# Tuning a minibinder against a putative phage protein

The target is a putative bacteriophage protein from Pseudomonadota, and the sequence used here may be a single domain of it.

Target sequence: MAQSPYRLDPRACPSCLRPRPPLLDGQRSGVQHRDRGPSPRSAFIRATKIVQIYETRLRSIAKHIGDILGAHDVASLIGSSAASAALRRYADTVAPWAEAVAERMVRETAARDERSWFKVASRMGRELKREIQAAPTGQVMRSLQTEQVILIRSIPLDAAERVQTLAREGLSQGMRAETLAKAIMEGEGVSRSKATLIARTECGRAATTLTRARAEHVGSTHFRWITVGDSDVRASHKKLNGKVFRWDDPPVCDEPDLKALPGAIFNCRCYPEPILDDL

The binding site spans target helices and a neighboring loop, a surface rich in arginine and lysine. The binder is a 91-residue miniprotein that meets it mainly through its fourth helix.

Starting binder: MSEITLEEALKLAKETWKKYTNEEGSNKEILEAMKPYIEFLEEVDDDEVKEMLRRYNKHRKELEETGDIPEYDVTDVVDWAEDILYDLAEQ

Predicted starting complex, target first:
């Protein structure tokens, strides 16, 4: 059962999937990412560098999708069918590359999580440090890697489905060839938006998953919800900032009744700070 | 002995991060670019800094011995060193 929140409706408007655009002047945007954490700085504050690396890699898929679309007469039924088939083949041929990119992101995230735990453990005893290092995160990391490969391959697969849907509907409705080709060629931009959304969301979800795994291994049952504190934080998440919840019973964080851990839903940059007081 | 200020060290760390994320340079060149601010950090008496330095030196040794290290090991130390420098600059 494919329950991915990243499945594109083939008729979806590119702007409906756009993440928030970066600052236009560019020269100052990097500081925003580093300084959006809570005050005081938590050991578990998110690192934006991993997101940047992963996003850059995933957006190159959108570039290749654009190249494939541009190599076909996408206004014709034969050309659009060939383009869709080429995109499906690309989803298969990209798999080894996707495995490497996924492994890199997950291992970078795991290393970042480990150093966050080191900061906390250095203020405690050697036994806690040893127990954190022994946490069985290997299976969690393998699951995260497998999920990422599926998500990465979904980018060209959804693009292929979009081509088929637009061509079929456009031709049946008598759409002009130039208008249909223009709509199909927007597939690069749509795919770029999907790549950005996956990268920005999945790095956070991976980090939260790994933090939870280590926290539960050392006996932590609760976490504090921390927001990044900028204008992009959802109102429902602002209300949760600083509050304590159980790992196995996360709060309602989106209307009307969606329960999730911080960072585990679309575009969420919130993160959990494990509660360790009774360890 | 470090010959640079904290502000110069942080500037170099930001430049090294930009070079790394733009894929400008090999893993070896990136770790070499870190040396000036790694030397600055060697003078800081702090347990977190000492552990980051241990990992940096471990990765450099592995690269020298095998000719290659995984990209995620480079990301780890590039990110950590800059984060430490940023925290020091806020004090």
């Amino acid at each position: 059962m494919a329950q991915s929140p990243y499945r594109l409706d083939p008729r979806a408007c590119p702007s409906c999937l756009r993440p928030r655009p970066p600052l236009l002047d560019g020269q100052r945007s990097g500081v925003q990412h580093r300084d959006r954490g809570p005050s005081p700085r938590s050991a578990f504050i998110r690192a934006t560098k991993i997101v940047q690396i992963y996003e850059t890699r995933l957006r190159s898929i959108a570039k290749h999708i654009g190249d494939i679309l541009g190599a076909h007469d996408v206004a014709s039924l034969i050309g659009s069918s060939a383009a869709s088939a080429a995109l499906r083949r690309y989803a298969d041929t990209v798999a080894p590359w996707a495995e490497a990119v996924a492994e890199r992101m997950v291992r970078e995230t795991a290393a970042r999580d480990e150093r966050s735990w080191f900061k906390v453990a250095s203020r405690m005893g050697r036994e806690l440090k040893r127990e954190i290092q022994a946490a069985p995160t290997g299976q969690v990391m393998r699951s995260l890697q497998t999920e990422q490969v599926i998500l990465i391959r979904s980018i060209p697969l959804d693009a292929a489905e979009r081509v088929q849907t637009l061509a079929r509907e456009g031709l049946s409705q008598g759409m002009r060839a130039e208008t249909l080709a223009k709509a199909i060629m927007e597939g690069e931009g749509v795919s770029r938006s999907k790549a950005t959304l996956i990268a920005r969301t999945e790095c956070g979800r991976a980090a939260t998953t790994l933090t939870r795994a280590r926290a539960e291994h050392v006996g932590s049952t609760h976490f504090r919800w921390i927001t990044v504190g900028d204008s992009d934080v959802r109102a429902s998440h602002k209300k949760l900032n600083g509050k304590v919840f159980r790992w196995d019973d996360p709060p309602v964080c989106d209307e009307p009744d969606l329960k999730a851990l911080p960072g585990a839903i679309f575009n969420c940059r919130c993160y959990p700070e494990p509660i360790l007081d009774d360890l | 002995m470090s010959e640079i200020t904290l502000e110069e060290a942080l500037k170099l760390a930001k430049e090294t991060w930009k070079k790394y994320t733009n894929e400008e340079g090999s893993n070896k060149e990136i770790l070499e670019a870190m040396k000036p601010y790694i030397e600055f950090l060697e003078e800081v008496d702090d347990d977190e800094v000492k552990e980051m330095l241990r990992r940096y030196n471990k990765h450099r040794k592995e690269l020298e011995e095998t000719g290659d290290i995984p990209e995620y090991d480079v990301t780890d130390v590039v990110d950590w060193a800059e984060d430490i420098l940023y925290d020091l600059a806020e004090q």

All structures and binding effects described here come from computer prediction, not from experiments. Each step applies one or more swaps to the baseline, meaning the best design so far.

## Step 1: E23R

Problem: What happens when E23R reverses a charge in a binder loop?

Solution: The swap is predicted to be strongly deleterious. Binder E23 forms a salt bridge with target R57, whereas the variant has no reliable placement on the target. Repulsion between two arginines is a likely cause. The baseline stays.

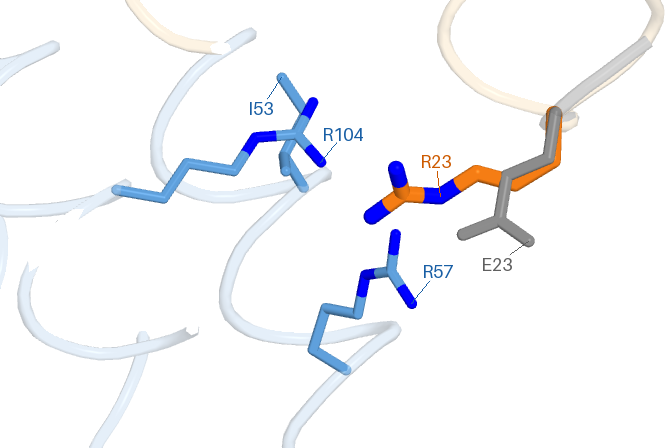
E23R overlaid on the baseline pose near target I53, R57 and R104, with the old side chain gray, the new one orange and target residues blue. Each close-up shows one of several predicted models, with close polar atoms joined by dashes; the discussion ignores those that don't recur across predictions.

## Step 2: E51R

Problem: How does the same reversal fare in helix 3, as E51R?

Solution: It ranks far lower and is dropped. Binder E51 rests against target F118, and with arginine the binding mode becomes uncertain. A longer, positive side chain may be a poor match for this basic neighborhood.

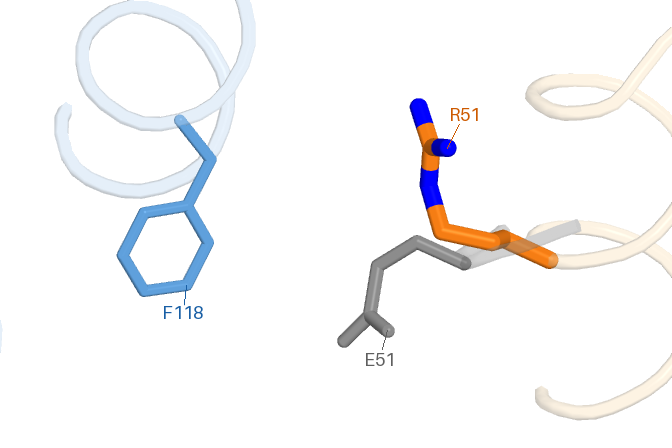
E51R beside target F118.

## Step 3: E48Q

Problem: E48Q keeps the shape of a helix 3 side chain and removes its charge. Does that matter?

Solution: The variant is predicted to bind much worse. Binder E48 lies against target K119, while the glutamine version finds no convincing pose. Although the starting model shows no salt bridge here, attraction to the lysine may still contribute. E48 stays.

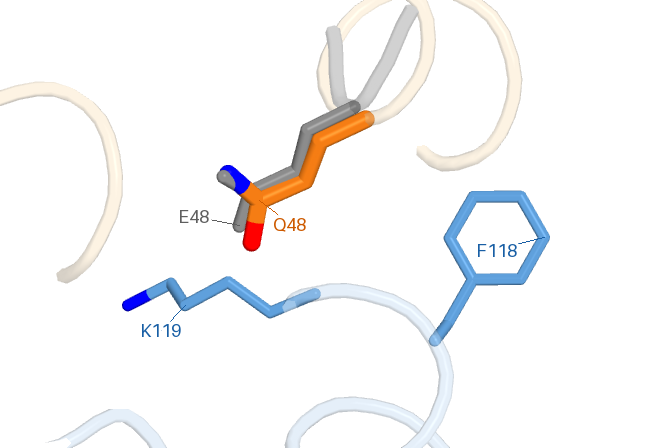
E48Q with target F118 and K119.

## Step 4: W17Y, T75S and W80Y

Problem: What comes of three smaller, related side chains, W17Y in helix 1 with T75S and W80Y in helix 4?

Solution: Together they are predicted to destabilize the complex severely, and none is kept. In the baseline, binder W17 sits against target K49 and I53 and hydrogen bonds to Q52. Binder T75 touches target I53 and hydrogen bonds to E108, and binder W80 lies against target R115.

The variant cannot be placed with confidence. Lost packing surface is a plausible reason, but no single swap can take the blame.

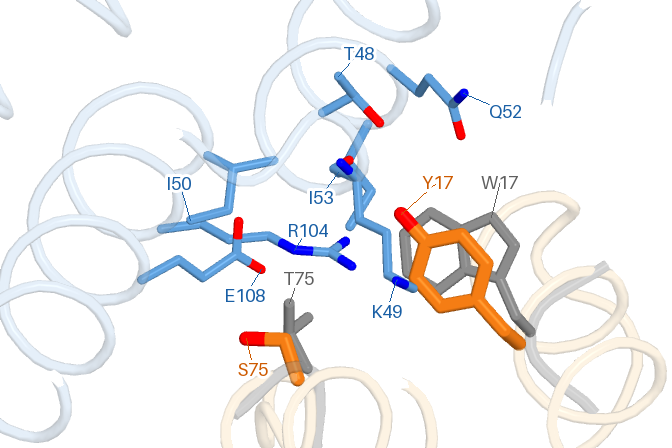
W17Y and T75S overlaid on the baseline pose, with target K49, Q52, I53 and E108.

## Step 5: D87I

Problem: D87I puts a hydrophobic residue near the end of helix 4. How does it rank?

Solution: Far below the baseline, so D87 stays. That aspartate forms a salt bridge with target R41, which isoleucine cannot do. The loss may explain why no dependable pose emerges.

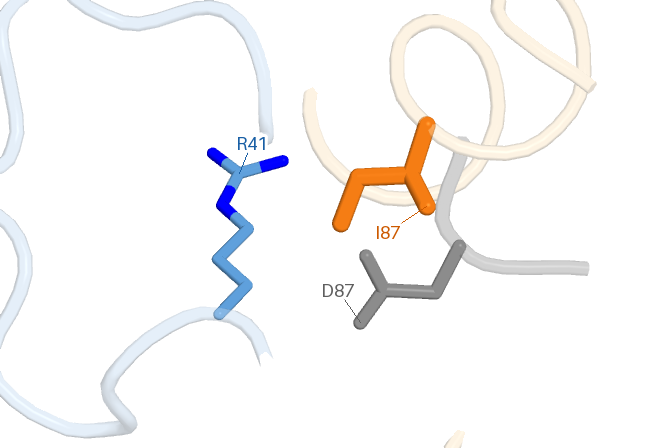
D87I next to target R41.

## Step 6: Y20E, E51M and D79E

Problem: What is the joint effect of Y20E in helix 1, E51M in helix 3 and D79E in helix 4?

Solution: Predicted binding is much worse, and the set is discarded. In the baseline, binder Y20 hydrogen bonds to target R104, binder E51 contacts target F118, and binder D79 pairs with target K49, R112 and R115. The variant's pose is unresolved, so the culprit is unknown. Its net charge is unchanged, suggesting that placement and shape matter too.

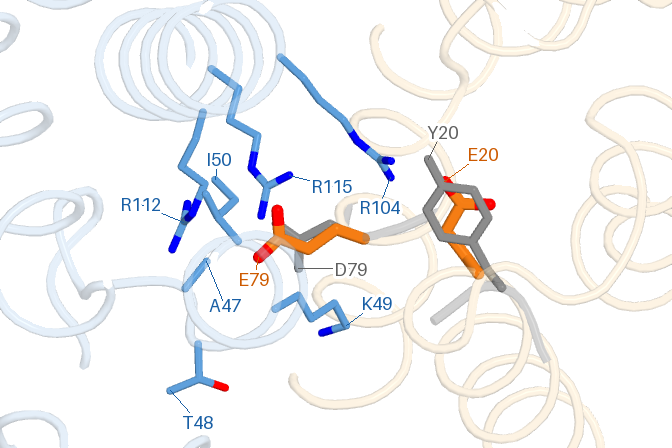
D79E and Y20E overlaid on the baseline pose, with target K49, R104, R112 and R115.

## Step 7: E71K

Problem: What does E71K, a lysine early in helix 4, do?

Solution: It is predicted to be highly deleterious and is dropped. Binder E71 leans on target R104, so lysine would probably bring like charges together. The model offers no trustworthy arrangement for this complex.

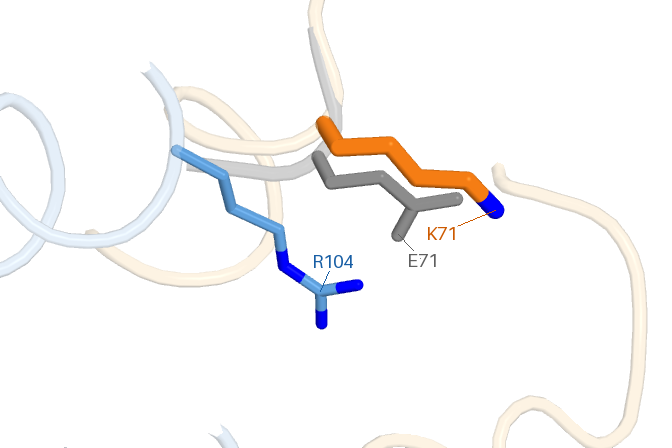
E71K beside target R104.

## Step 8: E71D

Problem: And E71D, which shortens the same side chain by one carbon?

Solution: This swap is predicted to stabilize the complex, and it joins the baseline. Binder D71 keeps the contact with target R104 and adds a salt bridge to it. The shorter side chain apparently holds its carboxylate at a more suitable distance from the arginine.

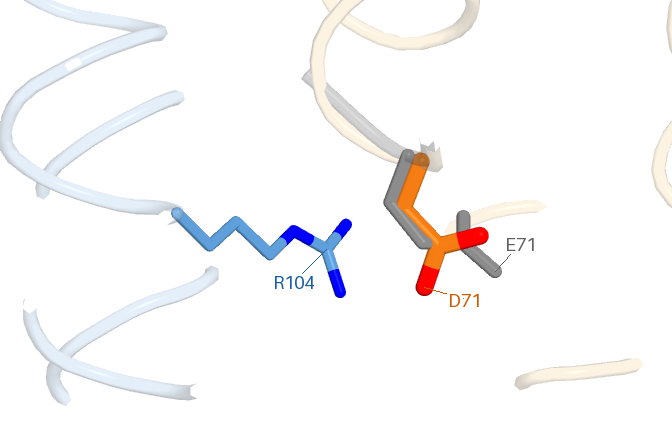
E71D beside target R104.

## Step 9: E51D, D71I and E82K

Problem: How does E51D in helix 3 combine with D71I and E82K in helix 4?

Solution: The trio ranks far lower, leaving the baseline unchanged. E51D shortens the side chain that meets target F118, D71I removes the acid paired with target R104, and E82K reverses the charge paired with target K49. Any of these could contribute, and there is no credible pose to inspect.

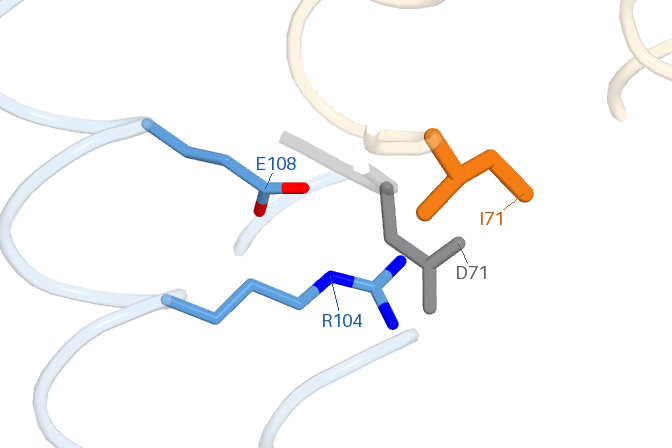
D71I with target R104 and E108.

## Step 10: E23D

Problem: Does shortening a binder loop acid with E23D change anything?

Solution: The swap is predicted to be neutral, so E23 stays. Either acid forms the salt bridge with target R57. Taken with step 1, this suggests that charge matters more than length here.

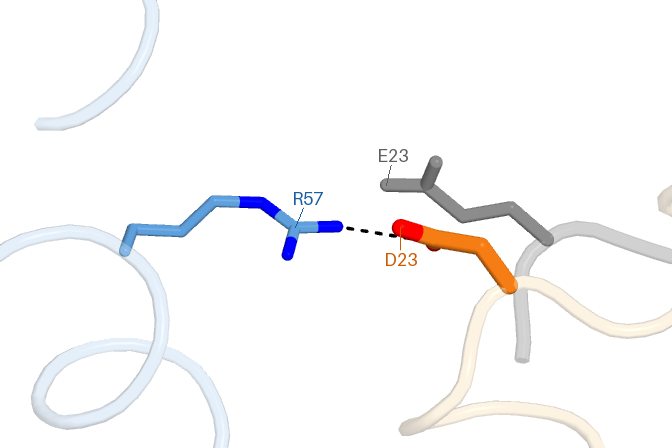
E23D next to target R57.

## Step 11: Y20V, D71V and Y86E

Problem: What follows from Y20V in helix 1 plus D71V and Y86E in helix 4?

Solution: The design is predicted to bind worse and is set aside. The valines give up a hydrogen bond and a salt bridge to target R104 and only graze it, with binder V20 also brushing target I53. Binder Y86 rests on target G26 and R41, while E86 has no lasting partner.

Elsewhere, binder D79 gains a backbone hydrogen bond with target K49, and binder D83 a salt bridge to target R112. These gains seem too small to cover the losses.

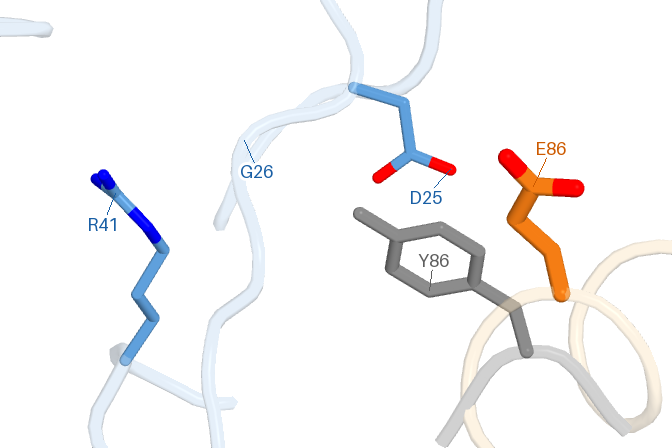
Y86E with target D25, G26 and R41.

## Step 12: V44Y

Problem: V44Y places an aromatic ring in the binder loop after helix 2. What is the effect?

Solution: It is predicted to be beneficial and becomes part of the baseline. Valine makes no consistent target contact, but tyrosine lies along target loop residues R34, D35 and R36. The pose shifts, binder E43 meets target R34 through packing and a backbone-to-backbone hydrogen bond, and binder D45 contacts target H33. The larger ring plausibly helps draw this loop into the interface.

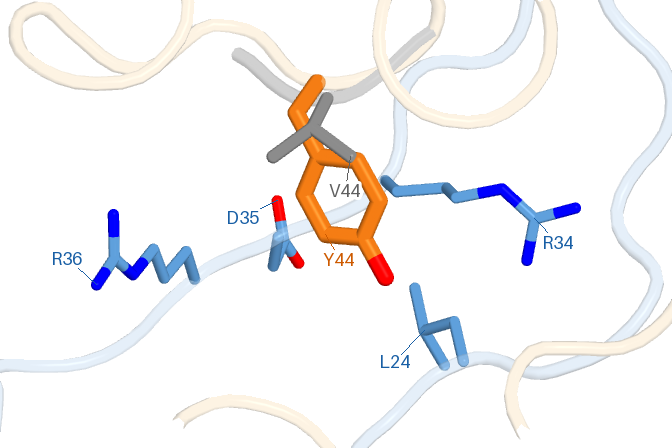
V44Y with target L24, R34, D35 and R36, the old binder overlaid on the new pose.

## Step 13: E51A

Problem: What if E51A trims this helix 3 side chain to a methyl group?

Solution: The variant ranks lower, and E51 stays. Alanine loses the contact with target F118, and the pose moves. Binder D76 gains a salt bridge to target R115, binder D79 gains one to target R112, and binder D83 trades target R115 for R112. The new pairings apparently do not make up for a side chain that reaches F118.

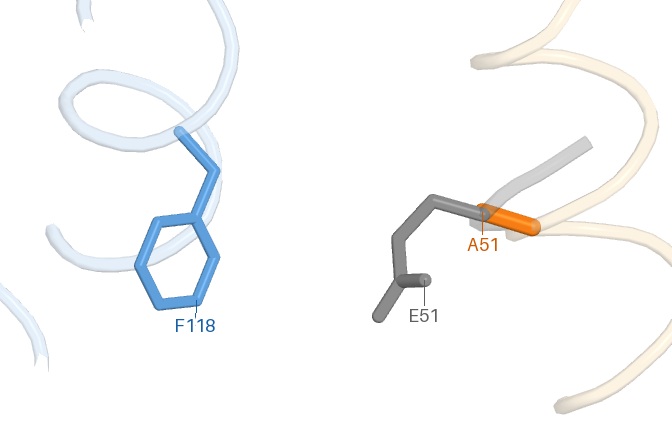
E51A beside target F118.

## Step 14: T21A, D73M and Y86E

Problem: How does T21A in helix 1 fare alongside D73M and Y86E in helix 4?

Solution: The combination is predicted to bind better, and all three swaps are carried forward. Binder position 21 exchanges a faint contact with target I53 for one with Q52, while position 73 has no persistent contact before or after. Binder Y86 has no regular partner in this baseline, and E86 just reaches target R41 and K49.

Binder D87 gains contact with target S39, and binder D79 loses its salt bridge to target K49. These changes do not clearly explain the gain or single out one swap.

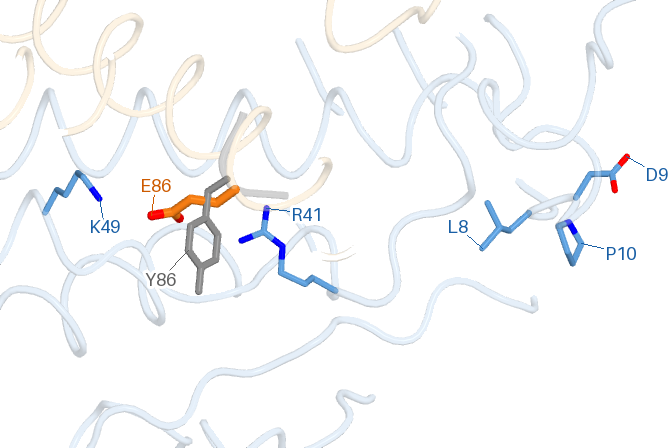
Y86E with target L8, D9, P10, R41 and K49.

## Step 15: F40Y

Problem: F40Y adds a hydroxyl to a ring in helix 2. Does it register?

Solution: The ranking is about the same, so F40 stays. Both rings lie against target R34, suggesting that the hydroxyl adds little. Binder D79 regains its salt bridge to target K49 without evident benefit.

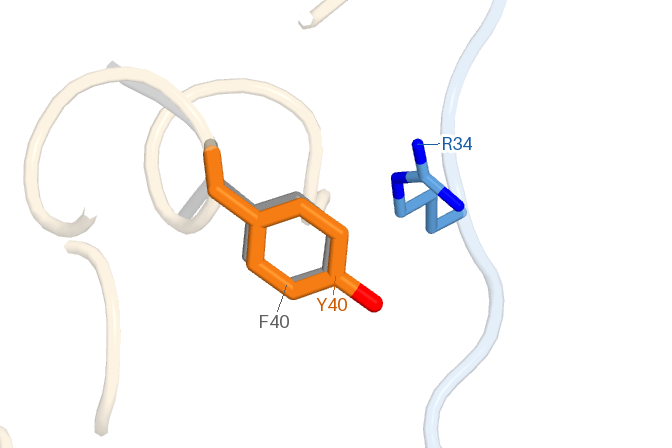
F40Y next to target R34.

## Step 16: D47E

Problem: What does lengthening a helix 3 acid with D47E do?

Solution: Predicted binding is essentially unchanged, and the baseline holds. Either side chain only skims target F118, as might be expected at the edge of an interface.

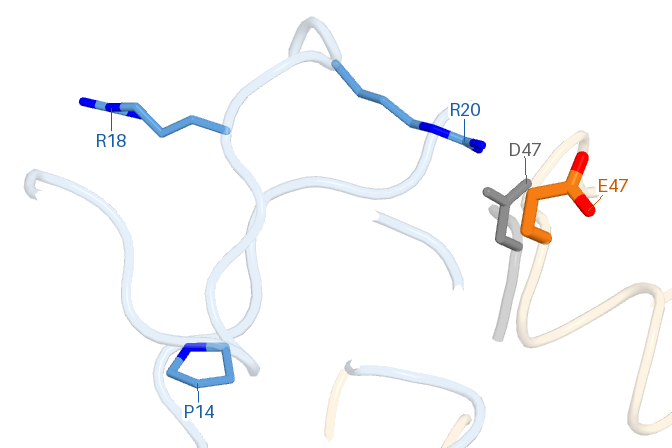
D47E with target P14, R18 and R20.

## The resulting design

The best design is the one from step 14, carrying T21A, V44Y, E71D, D73M and Y86E. It ranks far higher than the start, and its interface is predicted with confidence.

Final binder: MSEITLEEALKLAKETWKKYANEEGSNKEILEAMKPYIEFLEEYDDDEVKEMLRRYNKHRKELEETGDIPDYMVTDVVDWAEDILEDLAEQ

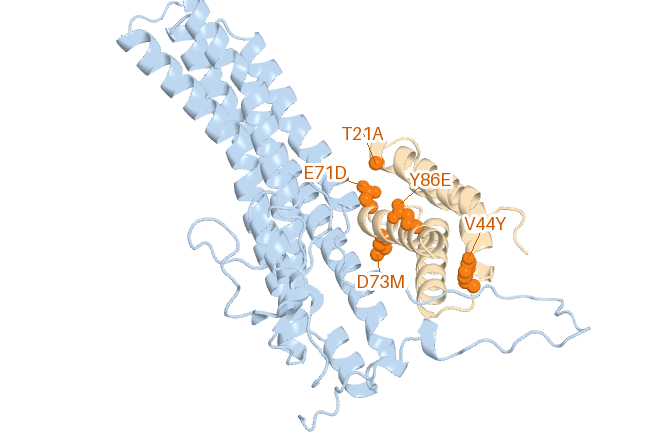
The final complex, with the target pale blue, the binder pale orange and side chains that differ from the start as orange spheres.

## What this target wants

The predictions favor well-placed acids facing the target's basic residues. Binder E23, E48, D71 and D87 pair with target R57, K119, R104 and R41, respectively, and single swaps support each one. Position 23 accepts either acid, while 71 does better with aspartate. Binder D79, E82 and D83 extend the network to target R115, K49 and R41, though none is tested alone.

They also favor side chains large enough to pack. Binder Y44 engages the target loop from R34 to R36, position 40 takes either phenylalanine or tyrosine, and glutamate is the best residue tried at 51, against target F118. Binder W17, Y20, T75 and W80 look worth keeping, although that evidence comes from combined swaps.

The changes to avoid, by these predictions, are positive charges at binder positions 23, 51 and 71, loss of the acid at 48 or 87, and trimming 51 to alanine. Extra salt bridges do not always raise the ranking, so the favored binder matches this surface in shape as well as charge.